The target was a tail fiber assembly protein, or possibly one domain of it, with this sequence: MQERIFYSAQTNGFYPYSLFDDYNNAGNWPNDAVEISDRWYNYLLDGQSTGKIITSNEYGLPILSDPPMPSKDELIQVAEVEKQRLLTGATIVIAPLQDAVDLGIATEKEISLLQEWKKYRVLINRIDSSTAPDIDWPELP

The starting nanobody, numbered sequentially along its chain, was: QVQLVESGGGLVQAGGSLRLSCAASGFTLDDAYVAWYRQAPGKEREWVAAIYTGSGTTKYADSVKGRFTISRDNAKNTVYLQMNSLKPEDTAVYYCYVGDIEEYWGQGTQVTVSA

Computed backbone of the complex, before any changes:
């Protein structure tokens, strides 16, 4: 735990001193590198594990910041994944209910559930993911 | 309560010397990045020197290399800036900055170098 850690604001990178000779021989040890404590380094790593990002302050020192907002394309992709998950889930529920109806052995409850889940699946299929994040997801039956 | 108190400023003739002190209370300086900044009237704040108090590693601005020495006394929870061969352009308010997980500034000490 006694590794000496250096930070470069120019690269936003951390440089263990045990690798100094390798970096320096390659001309890659940053000239703005500043030493930070192990406690500070671990604090920054812990923050990354919870979704924060590491940036430089105006003094060339590393700090934790909130990540940038997701792009429109990222929001659309998340919505499309959710849509497909819900469609698959609905199809799994519908299949045995439809079999019961097709075989003429469905109960009144099964017939009613089948109609509710089919309506739900239709509404999910109509969702336009390109309107993310402004999507009105139907309630589960 | 966390405090940084600078001291040791004053009026000195060109070529003279001063030693600034930055004493911390409410936290320990034994494992921190400590720097001196200075600001002359009408100018932006300028980095002068830094020390990592854990290892004692130092860095200096080109304008002060060979004239200023930053040092630490972890037992006294204090960082010093020894300023030799002072020039009128060294005239400024000198601020102590501590960078750790938190950052702290002192209120500053005036250094005036007369011709």
């Amino acid at each position: 735990m006694q590794e000496r850690i250096f930070y470069s604001a120019q690269t936003n990178g951390f440089y263990p001193y045990s690798l100094f000779d390798d970096y320096n021989n390659a001309g890659n040890w940053p000239n703005d590198a500043v030493e930070i404590s192990d406690r500070w380094y671990n604090y920054l790593l812990d923050g990354q594990s919870t979704g924060k990002i590491i940036t430089s302050n105006e003094y060339g020192l590393p700090i934790l910041s909130d990540p940038p907002m997701p792009s429109k394309d990222e929001l659309i992709q998340v919505a499309e994944v959710e849509k497909q998950r819900l469609l698959t889930g609905a199809t799994i529920v519908i299949a045995p209910l439809q079999d019961a109806v097709d075989l003429g052995i469905a109960t009144e409850k099964e017939i009613s559930l089948l109609q509710e889940w089919k309506k739900y699946r239709v509404l999910i299929n109509r969702i336009d993911s390109s309107t993310a994040p402004d999507i009105d997801w139907p309630e589960l039956p | 309560q966390v405090q940084l108190v600078e001291s040791g400023g004053g009026l000195v003739q060109a070529g003279g010397s001063l030693r600034l002190s930055c004493a911390a209370s409410g936290f320990t300086l034994d494992d921190a990045y400590v720097a001196w900044y200075r600001q002359a009237p009408g100018k932006e704040r300028e980095w002068v020197a830094a020390i990592y108090t854990g290892s004692g590693t130092t860095k200096y601005a080109d304008s002060v290399k060979g004239r200023f020495t930053i040092s630490r006394d972890n037992a006294k929870n204090t960082v010093y800036l020894q300023m030799n061969s002072l020039k009128p352009e060294d005239t400024a308010v000198y601020y102590c900055y501590v960078g750790d997980i938190e950052e702290y500034w002192g209120q500053g000490t005036q250094v005036t170098v007369s011709a």

All structures and outcomes here were computed, and none was checked by experiment.

The first candidate carried Y33F in the binder's CDR1, and it was predicted to be very harmful. In the starting design, which served as the reference, Tyr33 rested against the target's Val34 and Leu61. Phenylalanine keeps the ring and drops only the hydroxyl, yet the complex could no longer be modelled with confidence. The original contacts offered no explanation for so large an effect.

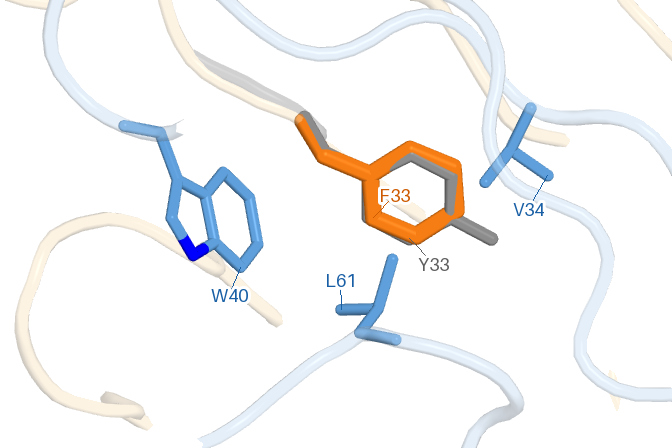
Y33F is laid onto the reference pose near the target's Val34, Trp40 and Leu61, with the old side chain in gray, the new one in orange and target residues in blue. Only one of the repeated predictions is pictured each time, with dashes for its possible hydrogen bonds; some don't hold up in repeat predictions, and the text doesn't count them.

Next came G99N in CDR3, with a strongly harmful predicted effect. The binder's Gly99 had only grazed the target's Trp40 and Leu61, and with asparagine there, no reliable binding arrangement emerged. A polar amide may have been a poor partner for those largely nonpolar side chains.

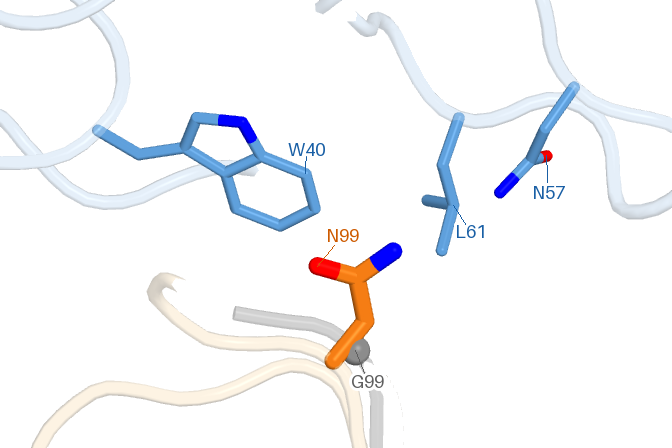
G99N is overlaid on the reference pose beside the target's Trp40, Asn57 and Leu61.

The swap Y33K was predicted to be harmful. It replaced the ring lying on the target's Val34 and Leu61 with a flexible, positively charged chain, and the binder's placement became uncertain. Lysine seemed an awkward match for that greasy patch, although loss of the ring could not be the whole story, since phenylalanine had fared even worse.

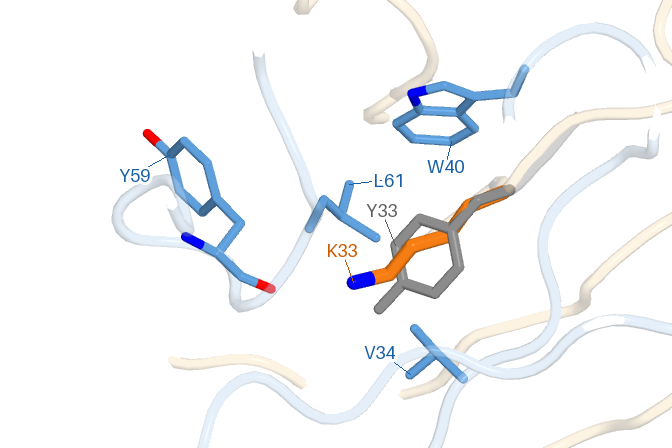
Y33K is set onto the reference pose among the target's Val34, Trp40, Tyr59 and Leu61.

With I101F, in CDR3, the prediction was of considerable harm. The binder's Ile101 had nestled against Arg39, Trp40 and Tyr43, all in a helical part of the target. Phenylalanine is also hydrophobic, but it is longer and flat, and it gave no dependable model of the complex. Shape perhaps mattered here as much as greasiness.

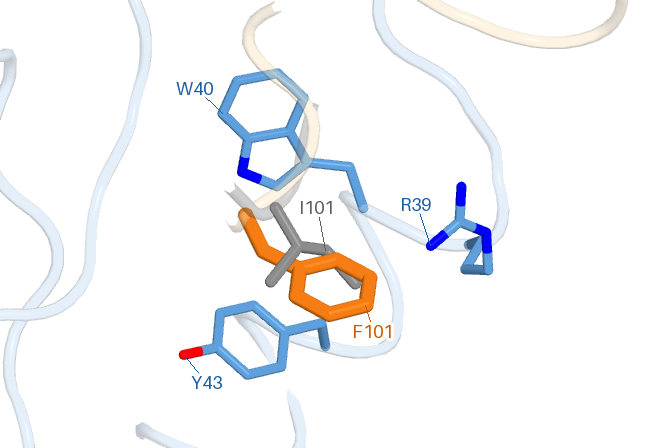
I101F is shown with the target's Arg39, Trp40 and Tyr43.

Then Y52F, in CDR2, was predicted to be helpful. The binder's Tyr52 had lain along the target's Glu35, Ile36 and Ser37, and Phe52 kept the same partners. Elsewhere, the binder's Tyr97 gained a hydrogen bond to the target's Asn57. The ring apparently sufficed at position 52, and shedding the hydroxyl may have let the binder settle more comfortably. This candidate became the reference.

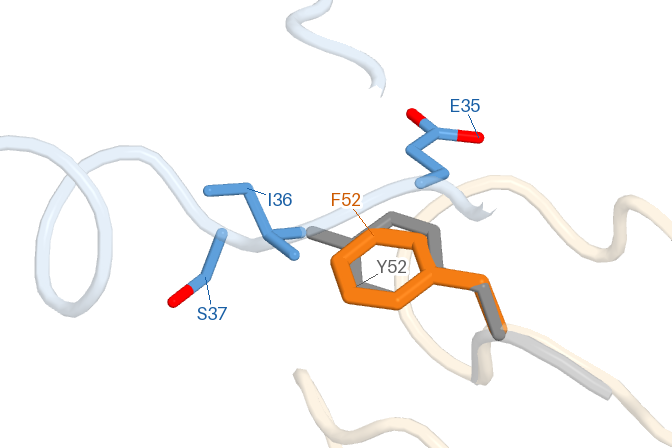
Y52F appears alongside the target's Glu35, Ile36 and Ser37.

I101F returned on this new background, where it was predicted to be very harmful. Once more, giving up isoleucine's fit against the target's Arg39, Trp40 and Tyr43 left the complex poorly defined. The change in CDR2 had evidently not made a ring acceptable here.

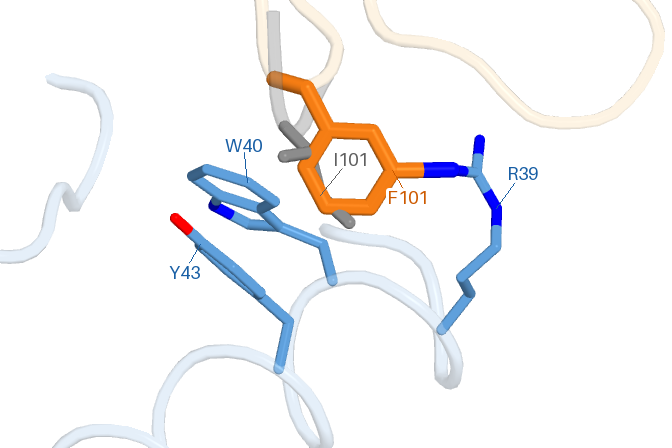
I101F is shown in the Phe52 background, near the target's Arg39, Trp40 and Tyr43.

For S55V, in CDR2, the predicted effect was severely harmful. The binder's Ser55 had formed a hydrogen bond with the target's Glu35. Valine's side chain cannot make that bond, and it brings a branch close to the backbone. No convincing complex was found, which suggested that this spot favored a small polar group.

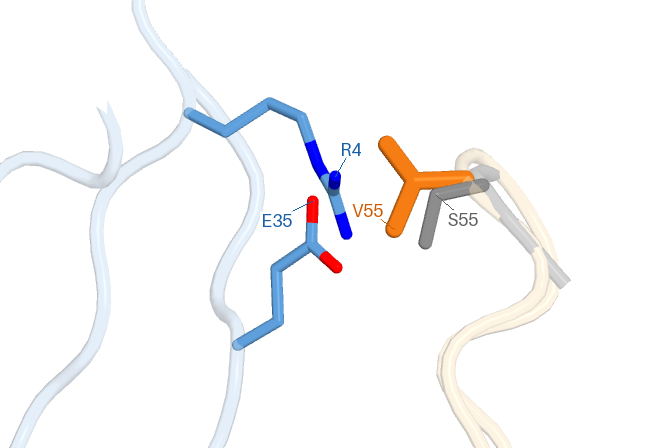
S55V is superimposed on the reference pose next to the target's Arg4 and Glu35.

Another candidate, I101T, was also predicted to be highly harmful. Threonine branches as isoleucine does, but it is shorter and polar, offering less nonpolar surface to the target's Arg39, Trp40 and Tyr43. The binder found no trustworthy position. Together with the phenylalanine result, this pointed to a need for a medium-sized aliphatic side chain.

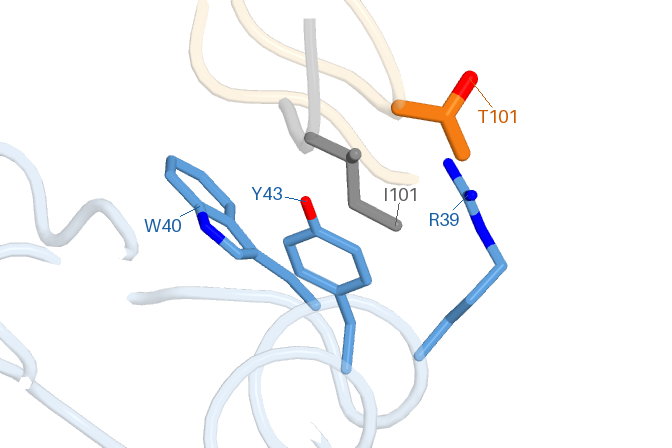
I101T is placed on the reference pose against the target's Arg39, Trp40 and Tyr43.

F52L came out as very harmful in the prediction. Leucine remained hydrophobic but lacked the flat face that the binder's Phe52 had laid along the target's Glu35, Ile36 and Ser37, and the docking became unreliable. Since both tyrosine and phenylalanine had made those contacts, the aromatic ring was probably the important feature.

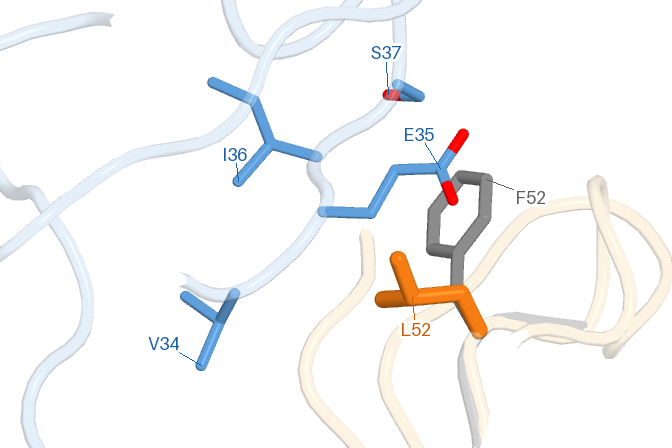
F52L is laid onto the reference pose along the target's Val34, Glu35, Ile36 and Ser37.

The prediction for S55L was that it would be harmful. The binder's Leu55 leaned on the target's Arg4 in place of serine's hydrogen bond to Glu35, while the binder's Glu103 picked up a hydrogen bond to the target's Asn57. These gains apparently did not cover the loss. Leucine did less damage than valine, but neither nonpolar residue matched serine.

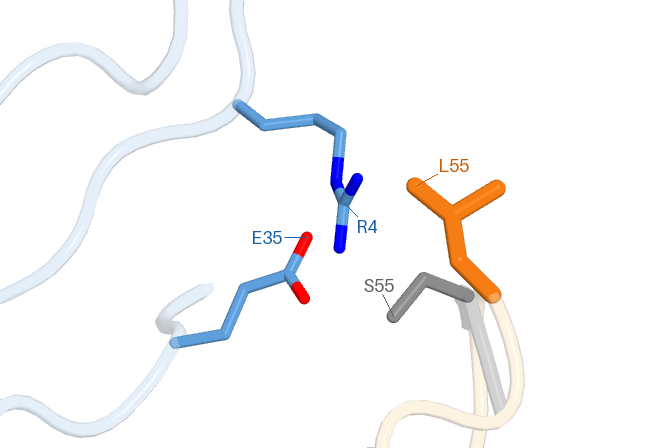
S55L is shown between the target's Arg4 and Glu35.

In CDR1, D31P was predicted to be strongly harmful. The binder's Asp31 had made only glancing contact with the target's Ser37, too little to explain why the complex could no longer be placed with confidence. Proline restricts the backbone and removes its amide hydrogen, so it may have distorted the loop. The lost negative charge could also have contributed.

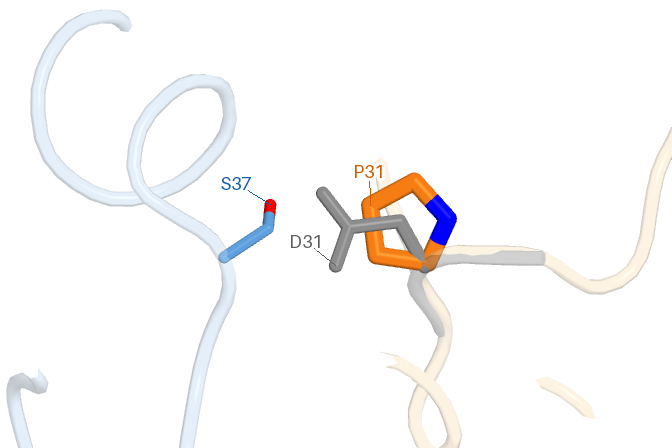
D31P is overlaid on the reference pose near the target's Ser37.

The candidate with G99H had a helpful predicted effect. Where glycine had scarcely reached the target's Trp40 and Leu61, the binder's His99 pressed against both, and its neighbor Asp100 gained a hydrogen bond to the target's Ser37. A flat aromatic ring plausibly filled this gap in a way that asparagine's amide could not. The reference now carried Y52F+G99H.

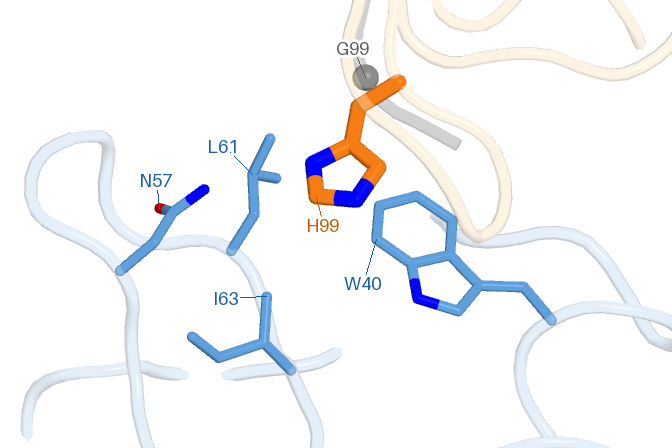
G99H is shown among the target's Trp40, Asn57, Leu61 and Ile63.

A32Y, in CDR1, was predicted to be helpful. The binder's Ala32 had had no consistent contact, and Tyr32 itself only brushed the target's Arg39. The larger changes lay around it. The backbones of the binder's Asp30 and Asp31 formed hydrogen bonds to Arg39, and its Asp100 came to rest against that arginine, while its Ile101 drew away from the target's Arg39 and Trp40. Tyrosine thus seemed to act indirectly, perhaps by positioning the loop. The swap was kept, making Y52F+G99H+A32Y the reference.

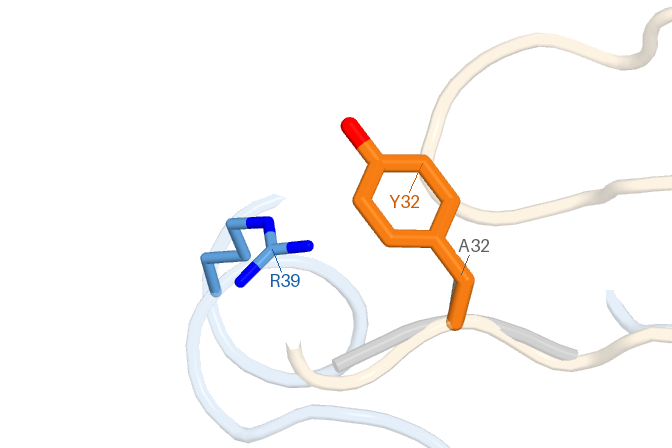
A32Y appears next to the target's Arg39.

At the same position, Y32R was predicted to be harmful. In place of tyrosine's light touch, it put a positive charge close to the target's positive Arg39. The backbone hydrogen bonds from the binder's Asp30 and Asp31 to that residue disappeared, although the binder's Ile101 regained contact with the target's Trp40. Repulsion between the arginines was a likely cause.

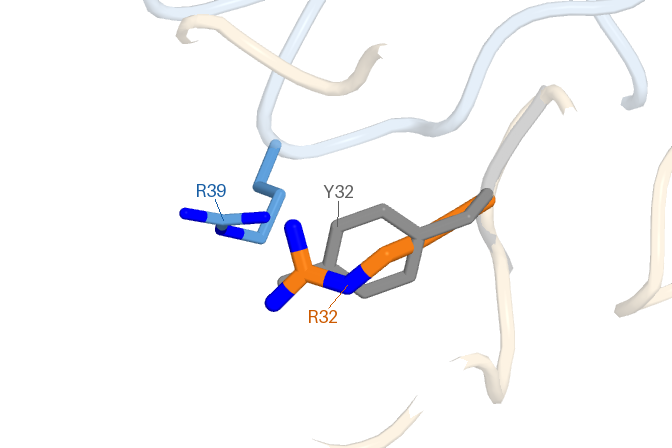
Y32R is shown beside the target's Arg39.

The swap H99K brought a very harmful predicted change. The binder lost the ring that had fitted against the target's Trp40 and Leu61, and no credible arrangement remained. Lysine is long, flexible and charged, and like asparagine it appeared unsuited to this nonpolar space, which had tolerated glycine and favored histidine.

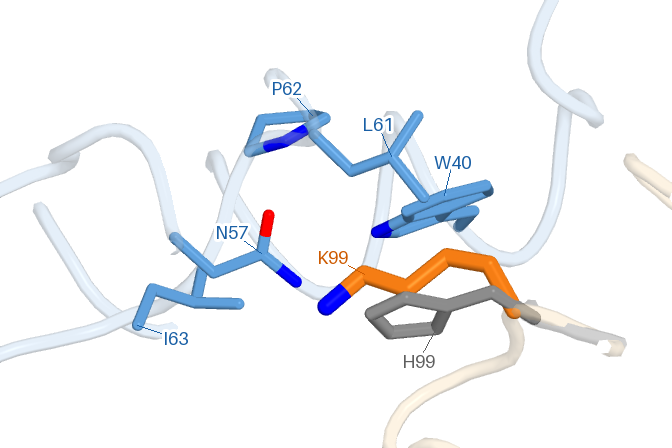
H99K is set onto the reference pose near the target's Trp40, Asn57, Leu61, Pro62 and Ile63.

Y33G was predicted to be harmful. Without a side chain, the binder's position 33 lost its hold on the target's Val34 and Leu61, and the nanobody shifted. Its Ala35 met the target's Tyr59, and its Tyr37 lay against the target's Glu58 and hydrogen-bonded to it. However, the binder's Asp30 and Asp31 lost their backbone bonds to the target's Arg39, and its Phe52 left the target's Glu35. Tyr33 therefore seemed to help set the orientation of the whole binder.

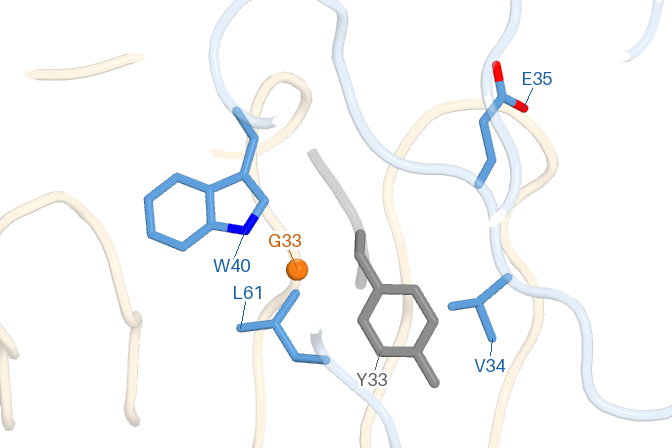
Y33G is shown with the target's Val34, Glu35, Trp40 and Leu61.

The best design overall was Y52F+G99H+A32Y. It was predicted to be far better than the start, although confidence in its modelled interface was only moderate. Its sequence was: QVQLVESGGGLVQAGGSLRLSCAASGFTLDDYYVAWYRQAPGKEREWVAAIFTGSGTTKYADSVKGRFTISRDNAKNTVYLQMNSLKPEDTAVYYCYVHDIEEYWGQGTQVTVSA

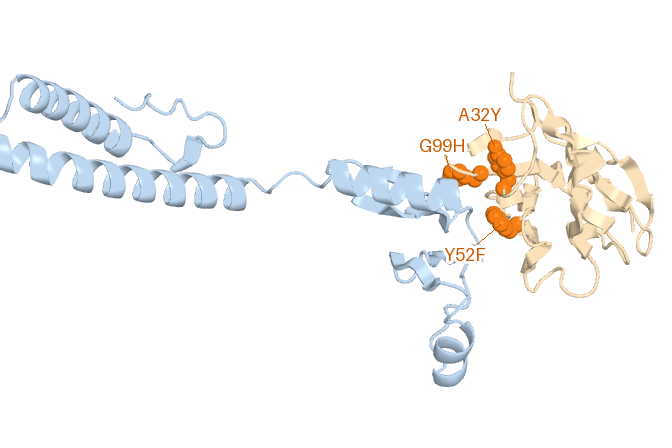
The whole final complex is shown with the target in pale blue, the binder in pale orange and the side chains changed by Y52F+G99H+A32Y as orange spheres.

What the predictions favored against this target was a core of well-fitted rings. The binder's Tyr33 covered the target's Val34 and Leu61, its His99 met Trp40 and Leu61, and its Phe52 lay along Glu35, Ile36 and Ser37. Beside them, the binder's aliphatic Ile101 rested on the target's Tyr43. The binder's Tyr37, Tyr97 and Trp105 gathered around the target's Tyr59, with Tyr97 also reaching Leu61 and Asn57, though these positions were never varied.

Around that core, the predictions favored polar partners. The binder's Ser55 and Thr57 offered small hydroxyl side chains to the target's Arg4 and Glu35, and its Lys59 bonded to the backbone of the target's Asn31. The target's Arg39 was held by a salt bridge from the binder's Asp100 and by the backbone of its Asp30 and Asp31, with an uncharged tyrosine preferred at position 32.

On the binder, the predictions argued against a positive charge at 32, proline at 31, nonpolar side chains at 55, and asparagine or lysine at 99. They also disfavored losing the ring at 52, putting phenylalanine or threonine at 101, and every replacement tried for Tyr33. Even a conservative swap depended on its setting: tyrosine to phenylalanine was predicted to help at position 52 and to do great harm at position 33.